The target is DNA polymerase-3 subunit chi from Sphingomonadales.

Target: MPRIDFYRLTRDPVERVLPALATRILANGDRLLVVAASAMRRQAIDEALWTLNRASFLPHGHAGSPDEAIEPILISGTLDPSPPNRASLLALADGEWRDEALGFERTFLLFDNSRIDDARALWRALAAREDVDNRFWKQDESGRWSEGP

Starting binder: MPEWEENPEYMRSFAERMYRFLLRSALKAIEEGNEEELREAVEIIKDFVSQSEEQKEIFEEVLPKVLKEHIEKLLQ

Every structure and every outcome below is computed, not measured; no experiment has yet checked any of these effects.

Could W4L+Y10F weaken the interaction with the target?

Result: Yes, it likely weakens it, and by a large margin. W4 sits in the binder's N-terminal loop, where it packs on the target's P59 and P72. Y10, on helix 1, packs on P59, D67, I70 and E71 and also hydrogen-bonds to E71. With both edits in place the model no longer settles on a confident bound arrangement, so there are no new contacts to read. A plausible reason is that leucine gives up an aromatic surface while phenylalanine gives up the hydroxyl, but the two edits can't be separated. The starting binder remains the current lead.

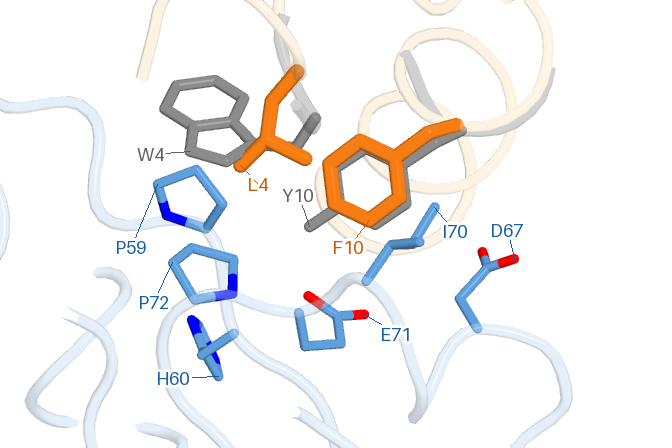
W4L and Y10F beside the target's P59, D67, I70, E71 and P72, with the old side chains in gray, the new ones in orange and the target's residues in blue. The close-ups each come from a single predicted structure, whose polar contacts are dashed; some don't hold up in repeat predictions, and the text doesn't count them.

Which better describes the I44V+F48Y mutant: a stronger binder than the current lead, or a weaker one?

Result: A stronger binder, according to the prediction. Both positions are on helix 2. V44 keeps the packing that I44 had on the target's R54 and F57, so that edit changes little in the contacts. Y48 still packs on F57, as F48 did, and adds hydrogen bonds to the backbone of R54 and A55. The likely gain is polar: tyrosine keeps the aromatic ring and brings a hydroxyl that phenylalanine lacks. Both edits are carried forward into a new current lead.

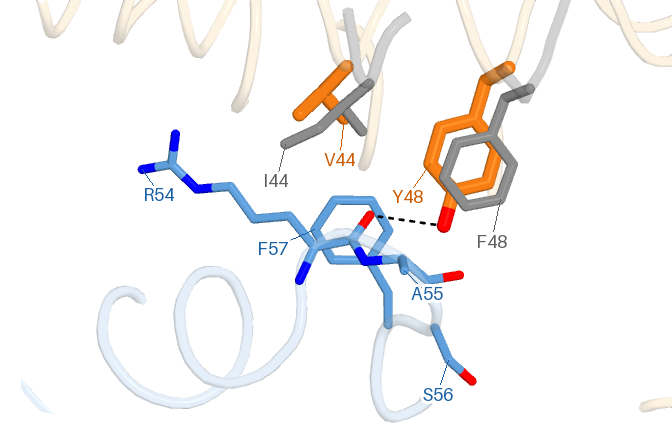
I44V and F48Y on helix 2, with the target's R54, A55, S56 and F57.

Characterise the binding outcome of S13D+F21V.

Result: Impaired binding is expected. On helix 1, S13 hydrogen-bonds to the target's D67; D13 instead places a negative charge close to that negative residue. F21, further along the same helix, packs on W50, and the smaller V21 still does. Elsewhere, R17 loses its salt bridge with D67 and V44 loses its packing on F57. Repulsion between like charges probably contributes, though the trimmed side chain at 21 may matter too. Neither edit is kept.

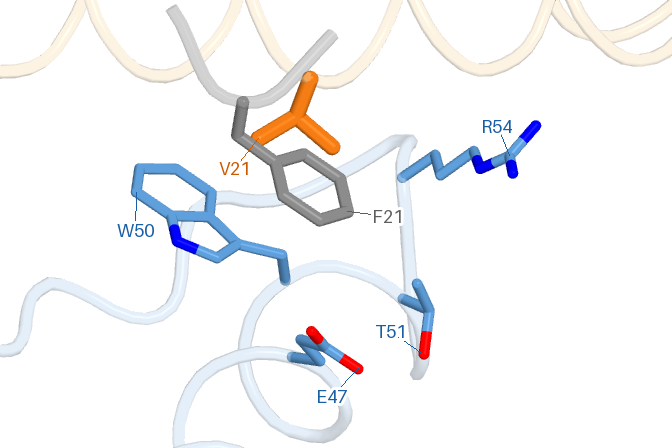
F21V on helix 1, with the target's E47, W50, T51 and R54.

Is it true that W4Y+Y10W+F21M would leave binding to the target unaffected?

Result: No, binding would drop sharply in the model's view. All three edits replace residues that touch the target: W4 on P59 and P72, Y10 on P59, D67, I70 and E71, and F21 on W50. The mutant yields no bound arrangement the model trusts, so the new side chains' contacts are unknown. Size alone doesn't account for the result, since tryptophan is larger than tyrosine; W10 does, however, lack the hydroxyl of Y10. With three edits together, none can be singled out, and the current lead stands.

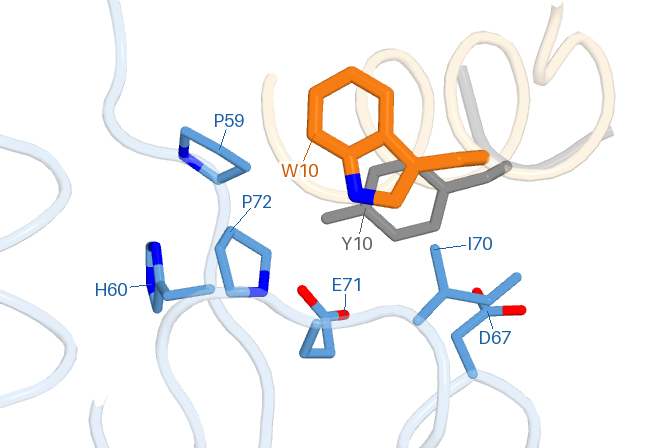
Y10W, laid onto the earlier design's pose, with the target's P59, D67, I70, E71 and P72.

Is M11Q+A41V+L74V deleterious to binding of the target?

Result: No; it is predicted to be advantageous. The contacts offer no explanation. M11 on helix 1 and L74 on helix 3 have no lasting contact with the target, and neither do their replacements. A41, on helix 2, only grazes R54, and V41 does the same. The benefit may lie in the binder itself rather than at the interface, but nothing here shows that, or which edit is responsible. All three go into the current lead.

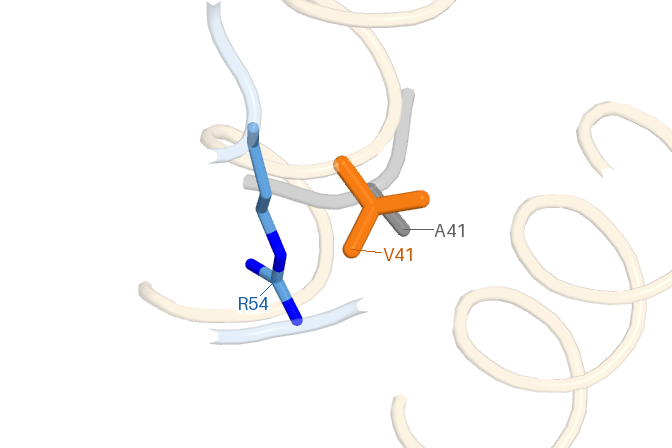
A41V on helix 2, near the target's R54.

Could E3D+R17H weaken the interaction with the target?

Result: Yes, it likely weakens it a great deal. In the N-terminal loop, D3 keeps the salt bridges that E3 makes with the target's R31 and R86. The visible loss is on helix 1. R17 packs on W50, hydrogen-bonds to the backbone of H60 and forms salt bridges with D67 and E71; H17 retains only the packing on W50. Histidine is shorter than arginine and mostly uncharged near neutral pH, which probably makes it a poor partner for two acids. The contacts point to R17H, although the edits were not tested apart. The current lead is unchanged.

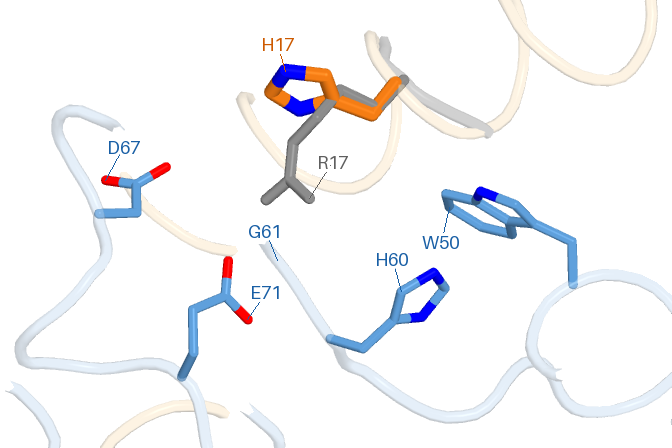
R17H on helix 1, with the target's W50, H60, G61, D67 and E71.

Which better describes the Y10M+Y48N mutant: a stronger binder than the current lead, or a weaker one?

Result: A much weaker one, by prediction. Y10 packs on P59, D67, I70 and E71 and hydrogen-bonds to E71; Y48 packs on F57 and hydrogen-bonds to the backbone of R54 and A55. Once both tyrosines are replaced, the model can't place the binder with confidence. Each edit removes an aromatic ring: methionine stays greasy but has no hydroxyl, while asparagine is polar but small. That shared loss is a reasonable suspect. Both tyrosines stay.

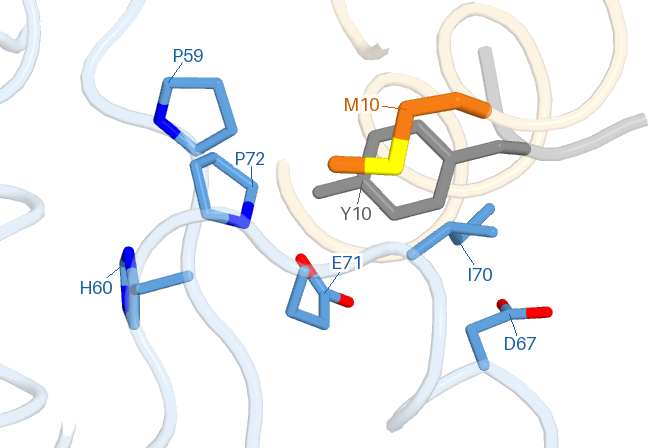
Y10M on helix 1, with the target's P59, D67, I70, E71 and P72.

Characterise the binding outcome of E3T+F21A.

Result: Impaired binding is predicted. T3 has no lasting contact with the target, so the salt bridges from E3 to R31 and R86 disappear. A21 still touches W50 but no longer reaches E47, which F21 also packs on. Threonine has no charge to offer the two arginines, and alanine has far less surface than phenylalanine. Either loss could account for the predicted drop, and the pair doesn't say which matters more. The current lead keeps E3 and F21.

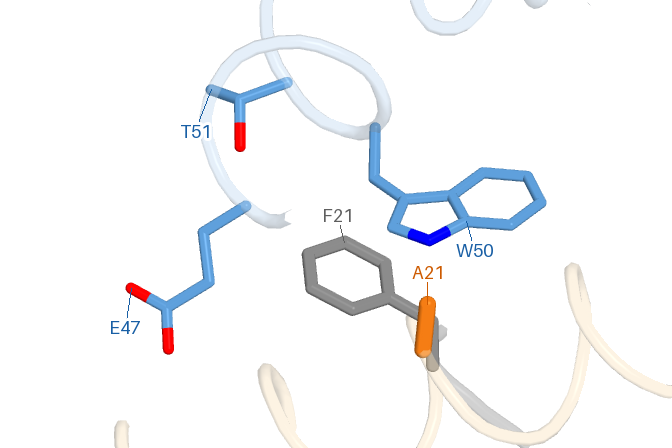
F21A on helix 1, with the target's E47, W50 and T51.

Is it true that Y10A+R17A would leave binding to the target unaffected?

Result: No, binding would drop severely, the model suggests. These two helix 1 residues both engage E71 and D67: Y10 by packing on both and hydrogen-bonding to E71, R17 through salt bridges to both. R17 also packs on W50 and hydrogen-bonds to the backbone of H60. With alanine at each position, no trustworthy bound arrangement emerges. Alanine supplies neither ring, hydroxyl nor charge, so a large predicted loss is unsurprising, though its division between the two positions is unknown. Both edits are discarded.

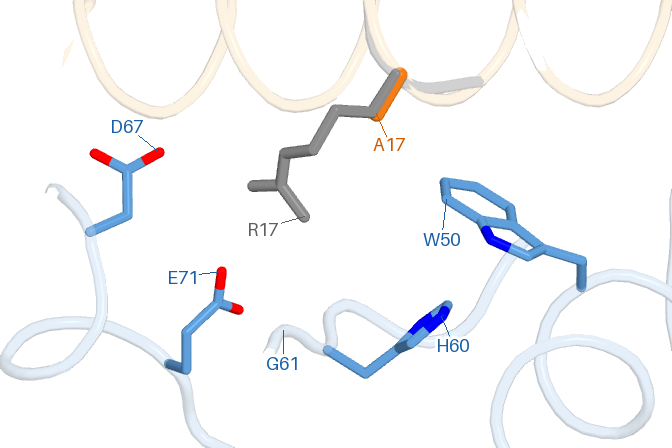
R17A, laid onto the earlier design's pose, with the target's W50, H60, G61, D67 and E71.

Is Y10F+R17W deleterious to binding of the target?

Result: Yes, strongly deleterious by prediction. F10 keeps the ring of Y10 but can't make its side-chain hydrogen bond to E71. W17 is large and aromatic, which might seem to suit W50, yet it has no positive charge to pair with D67 and E71. The model finds no confident placement for the mutant, so whether W17 touches W50 at all can't be said. The missing charge is a likely factor, but the edits came together. The current lead holds.

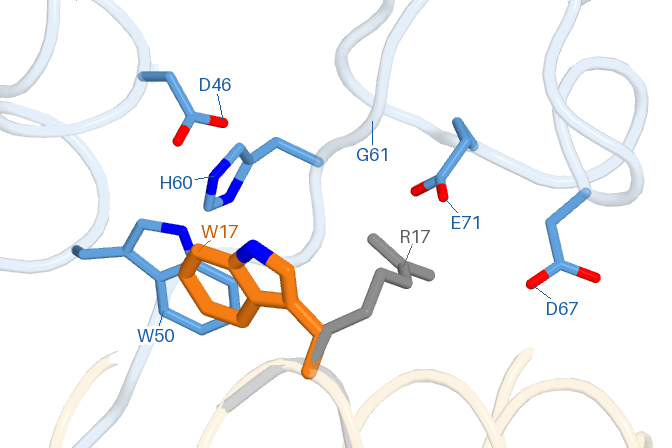
R17W, laid onto the earlier design's pose, with the target's D46, W50, H60, D67 and E71.

Could K28E+L63F+K68A weaken the interaction with the target?

Result: Unlikely; it should stay similar. K28 lies on helix 1, L63 and K68 on helix 3, and none has a lasting contact with the target before or after the edits. Even the reversal of charge at position 28 makes little predicted difference, probably because no target residue is close enough to feel it strongly. With no improvement, these edits are not adopted.

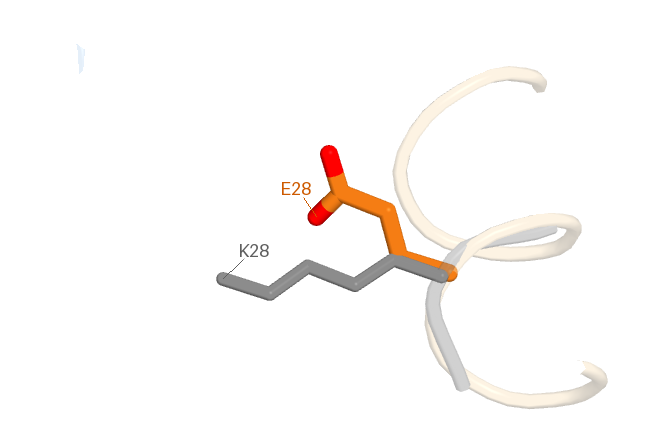
K28E on helix 1, with no target residue close enough to be drawn.

Which better describes the E3H+M18L mutant: a stronger binder than the current lead, or a weaker one?

Result: A weaker one, the model predicts. H3 loses the salt bridges that E3 makes with R31 and R86. On helix 1, L18 packs on W50 and F57 just as M18 does. There are small gains, with M1 packing on R86 and F21 on T51, but L22 loses F57 and Y48 loses its hydrogen bonds to the backbone of R54 and A55. Swapping an acid for histidine opposite two arginines is the likeliest problem, though M18L can't be cleared. The current lead stays put.

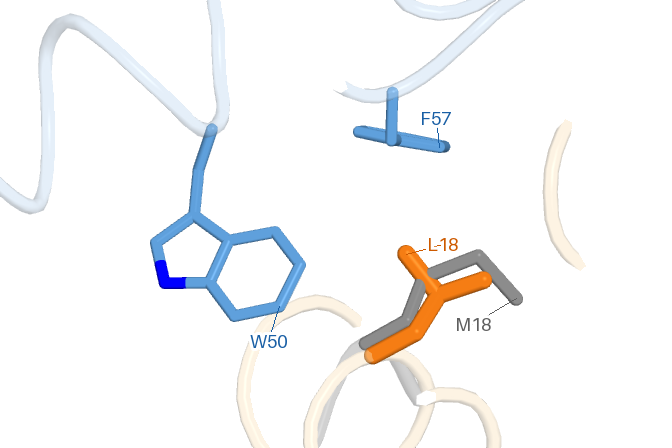
M18L on helix 1, with the target's W50 and F57.

Characterise the binding outcome of Y10F+Y48F.

Result: Impaired binding, by prediction. This mutant does settle into a bound arrangement, so the contacts can be compared. F10 packs on P59, D67, I70 and E71 as Y10 does, but the hydrogen bond to E71 is gone. F48 still packs on F57, without the hydrogen bonds to the backbone of R54 and A55. F21 gains packing on T51. Since the packing at both edited positions survives, the lost hydroxyls are the probable cause, taken together. Both tyrosines remain in the current lead.

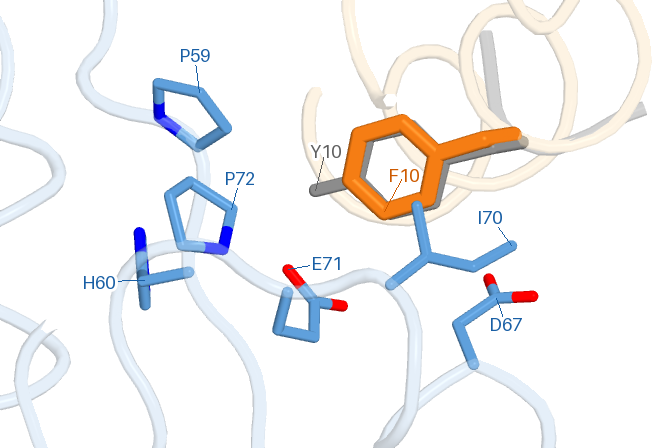
Y10F on helix 1, with the target's P59, D67, I70, E71 and P72.

Is it true that E5Q+K65E+V66E would leave binding to the target unaffected?

Result: Yes, essentially unaffected, as far as the model can tell. E5 is in the N-terminal loop, K65 and V66 on helix 3, and neither the old nor the new side chains hold any lasting contact with the target. F21 picks up packing on T51, but that brings no clear predicted benefit. Changes of charge seem to matter little at positions this far from the interface. The current lead carries on without these edits.

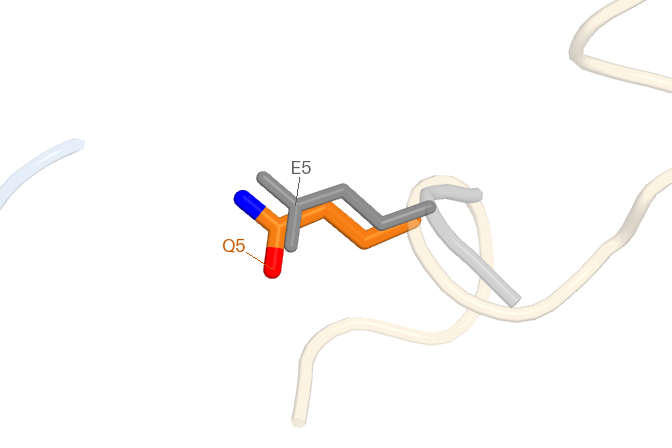
E5Q in the N-terminal loop, with no target residue close enough to be drawn.

Is F14M+E40W deleterious to binding of the target?

Result: Yes, deleterious by prediction. On helix 1, M14 keeps F14's packing on W50, F57 and P59 and adds H60. On helix 2, E40 only grazes R54, whereas W40 packs on T51. Around them, F21 gains T51, Y48 gains packing on A55 and D47 gains a salt bridge with R54, while E37 loses its own salt bridge with R54, V44 its packing there and L22 its packing on F57. With gains and losses so mixed, the contacts don't explain the drop. Neither edit is retained.

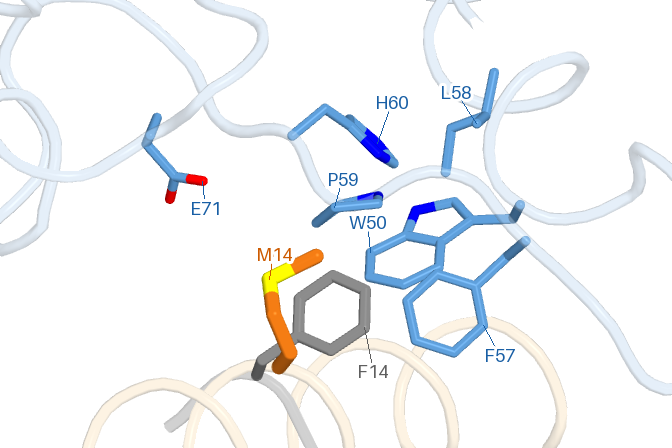
F14M on helix 1, with the target's W50, F57, L58, P59, H60 and E71.

Could M18G+V44I+Y48G weaken the interaction with the target?

Result: Yes, it likely weakens it greatly. G18 barely reaches W50 and F57, which M18 packs on. I44 keeps R54 but loses F57. G48 has no lasting contact, so both the packing on F57 and the hydrogen bonds to the backbone of R54 and A55 vanish. R17 also loses its salt bridge with D67. Glycine has no side chain to replace what tyrosine provides, so Y48G is a strong suspect, but the three edits are not separated. The current lead survives intact.

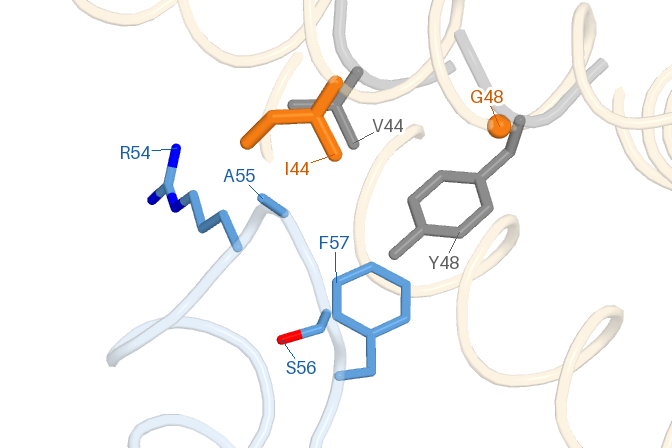
V44I and Y48G on helix 2, with the target's R54, A55, S56 and F57.

Which better describes the M18G+V42L mutant: a stronger binder than the current lead, or a weaker one?

Result: A stronger binder, the model predicts. At first sight the contacts at 18 argue otherwise: G18 only skims W50 and F57, and R17 loses its salt bridge with D67. L42, on helix 2, has no lasting contact with the target, and nor did V42. But F21 now packs on T51, R54 and F57 as well as W50. Removing the methionine side chain may leave room for that ring, though V42L could also contribute. Both edits are carried forward.

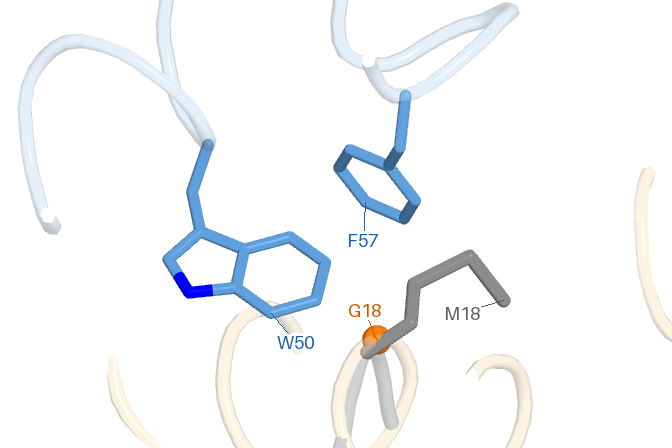
M18G on helix 1, with the target's W50 and F57.

Characterise the binding outcome of N7Y+F21D.

Result: Severely impaired binding is expected. N7, in the N-terminal loop, only brushes I70. F21 does far more, packing on W50, T51, R54 and F57. The mutant has no confident bound arrangement, so the contacts of Y7 and D21 remain unknown. Replacing a large greasy ring with a small charged group is a poor match for W50 and F57, which makes F21D the likelier culprit, but N7Y is not ruled out. The current lead is kept.

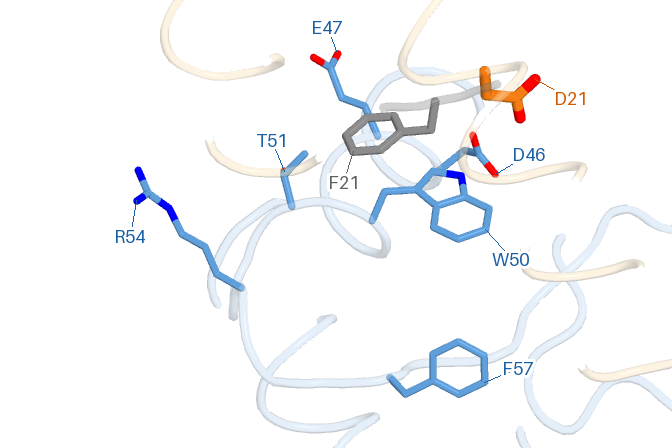
F21D on helix 1, with the target's E47, W50, T51, R54 and F57.

The best design overall is therefore the one carrying I44V+F48Y, M11Q+A41V+L74V and M18G+V42L. It is predicted to bind far better than the starting binder, with a confident interface.

Final binder: MPEWEENPEYQRSFAERGYRFLLRSALKAIEEGNEEELREVLEVIKDYVSQSEEQKEIFEEVLPKVLKEHIEKVLQ

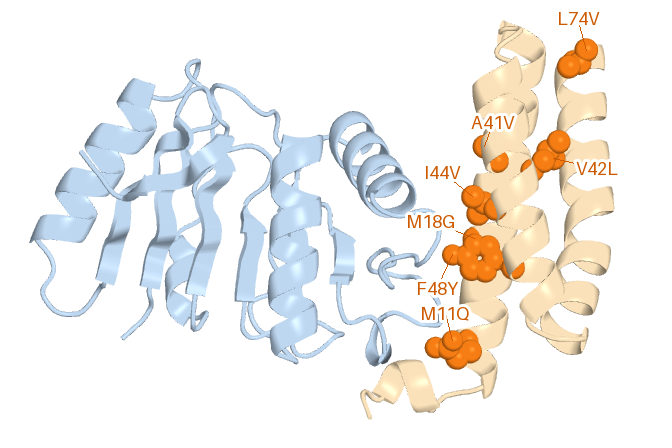
The whole final complex, with the target in pale blue, the binder in pale orange and the side chains that differ from the start as orange spheres.

What does this target want from a binder? The predictions favor helix 1 as the core of the interface. Position 10 wants tyrosine, for a ring against P59 and I70 plus a hydroxyl near E71; phenylalanine, tryptophan, methionine and alanine all appear in mutants predicted to be weaker, always alongside other edits. Position 17 wants arginine, whose charge suits E71 and sometimes D67; histidine, alanine and tryptophan all accompany large predicted losses. Position 21 wants phenylalanine against W50 and its surroundings, and every mutant with valine, methionine, alanine or aspartate there is predicted to be weaker. Position 13 is probably better left as serine than given an acid facing D67.

In the loop, position 3 wants an acid for R31 and R86. Aspartate keeps those salt bridges, while threonine and histidine lose them. W4 suits the prolines P59 and P72, though its replacements were only tried together with changes at Y10.

On helix 2, position 48 favors tyrosine, which combines packing on F57 with hydrogen bonds to the backbone around R54 and A55. Valine at 44 is sufficient in the best design, and E37 and E40 can offer negative charge to R54. Position 18 depends on context: glycine appears both in a mutant predicted to be much weaker and in the best design, so it is worth considering only while F21 and Y48 are kept.

The main things to avoid are negative charge near D67 and E71, loss of positive charge at 17, and loss of the rings at 10, 21 and 48. Away from the interface, many edits look neutral, but M11Q+A41V+L74V shows that a predicted gain can also come without any visible change in contacts.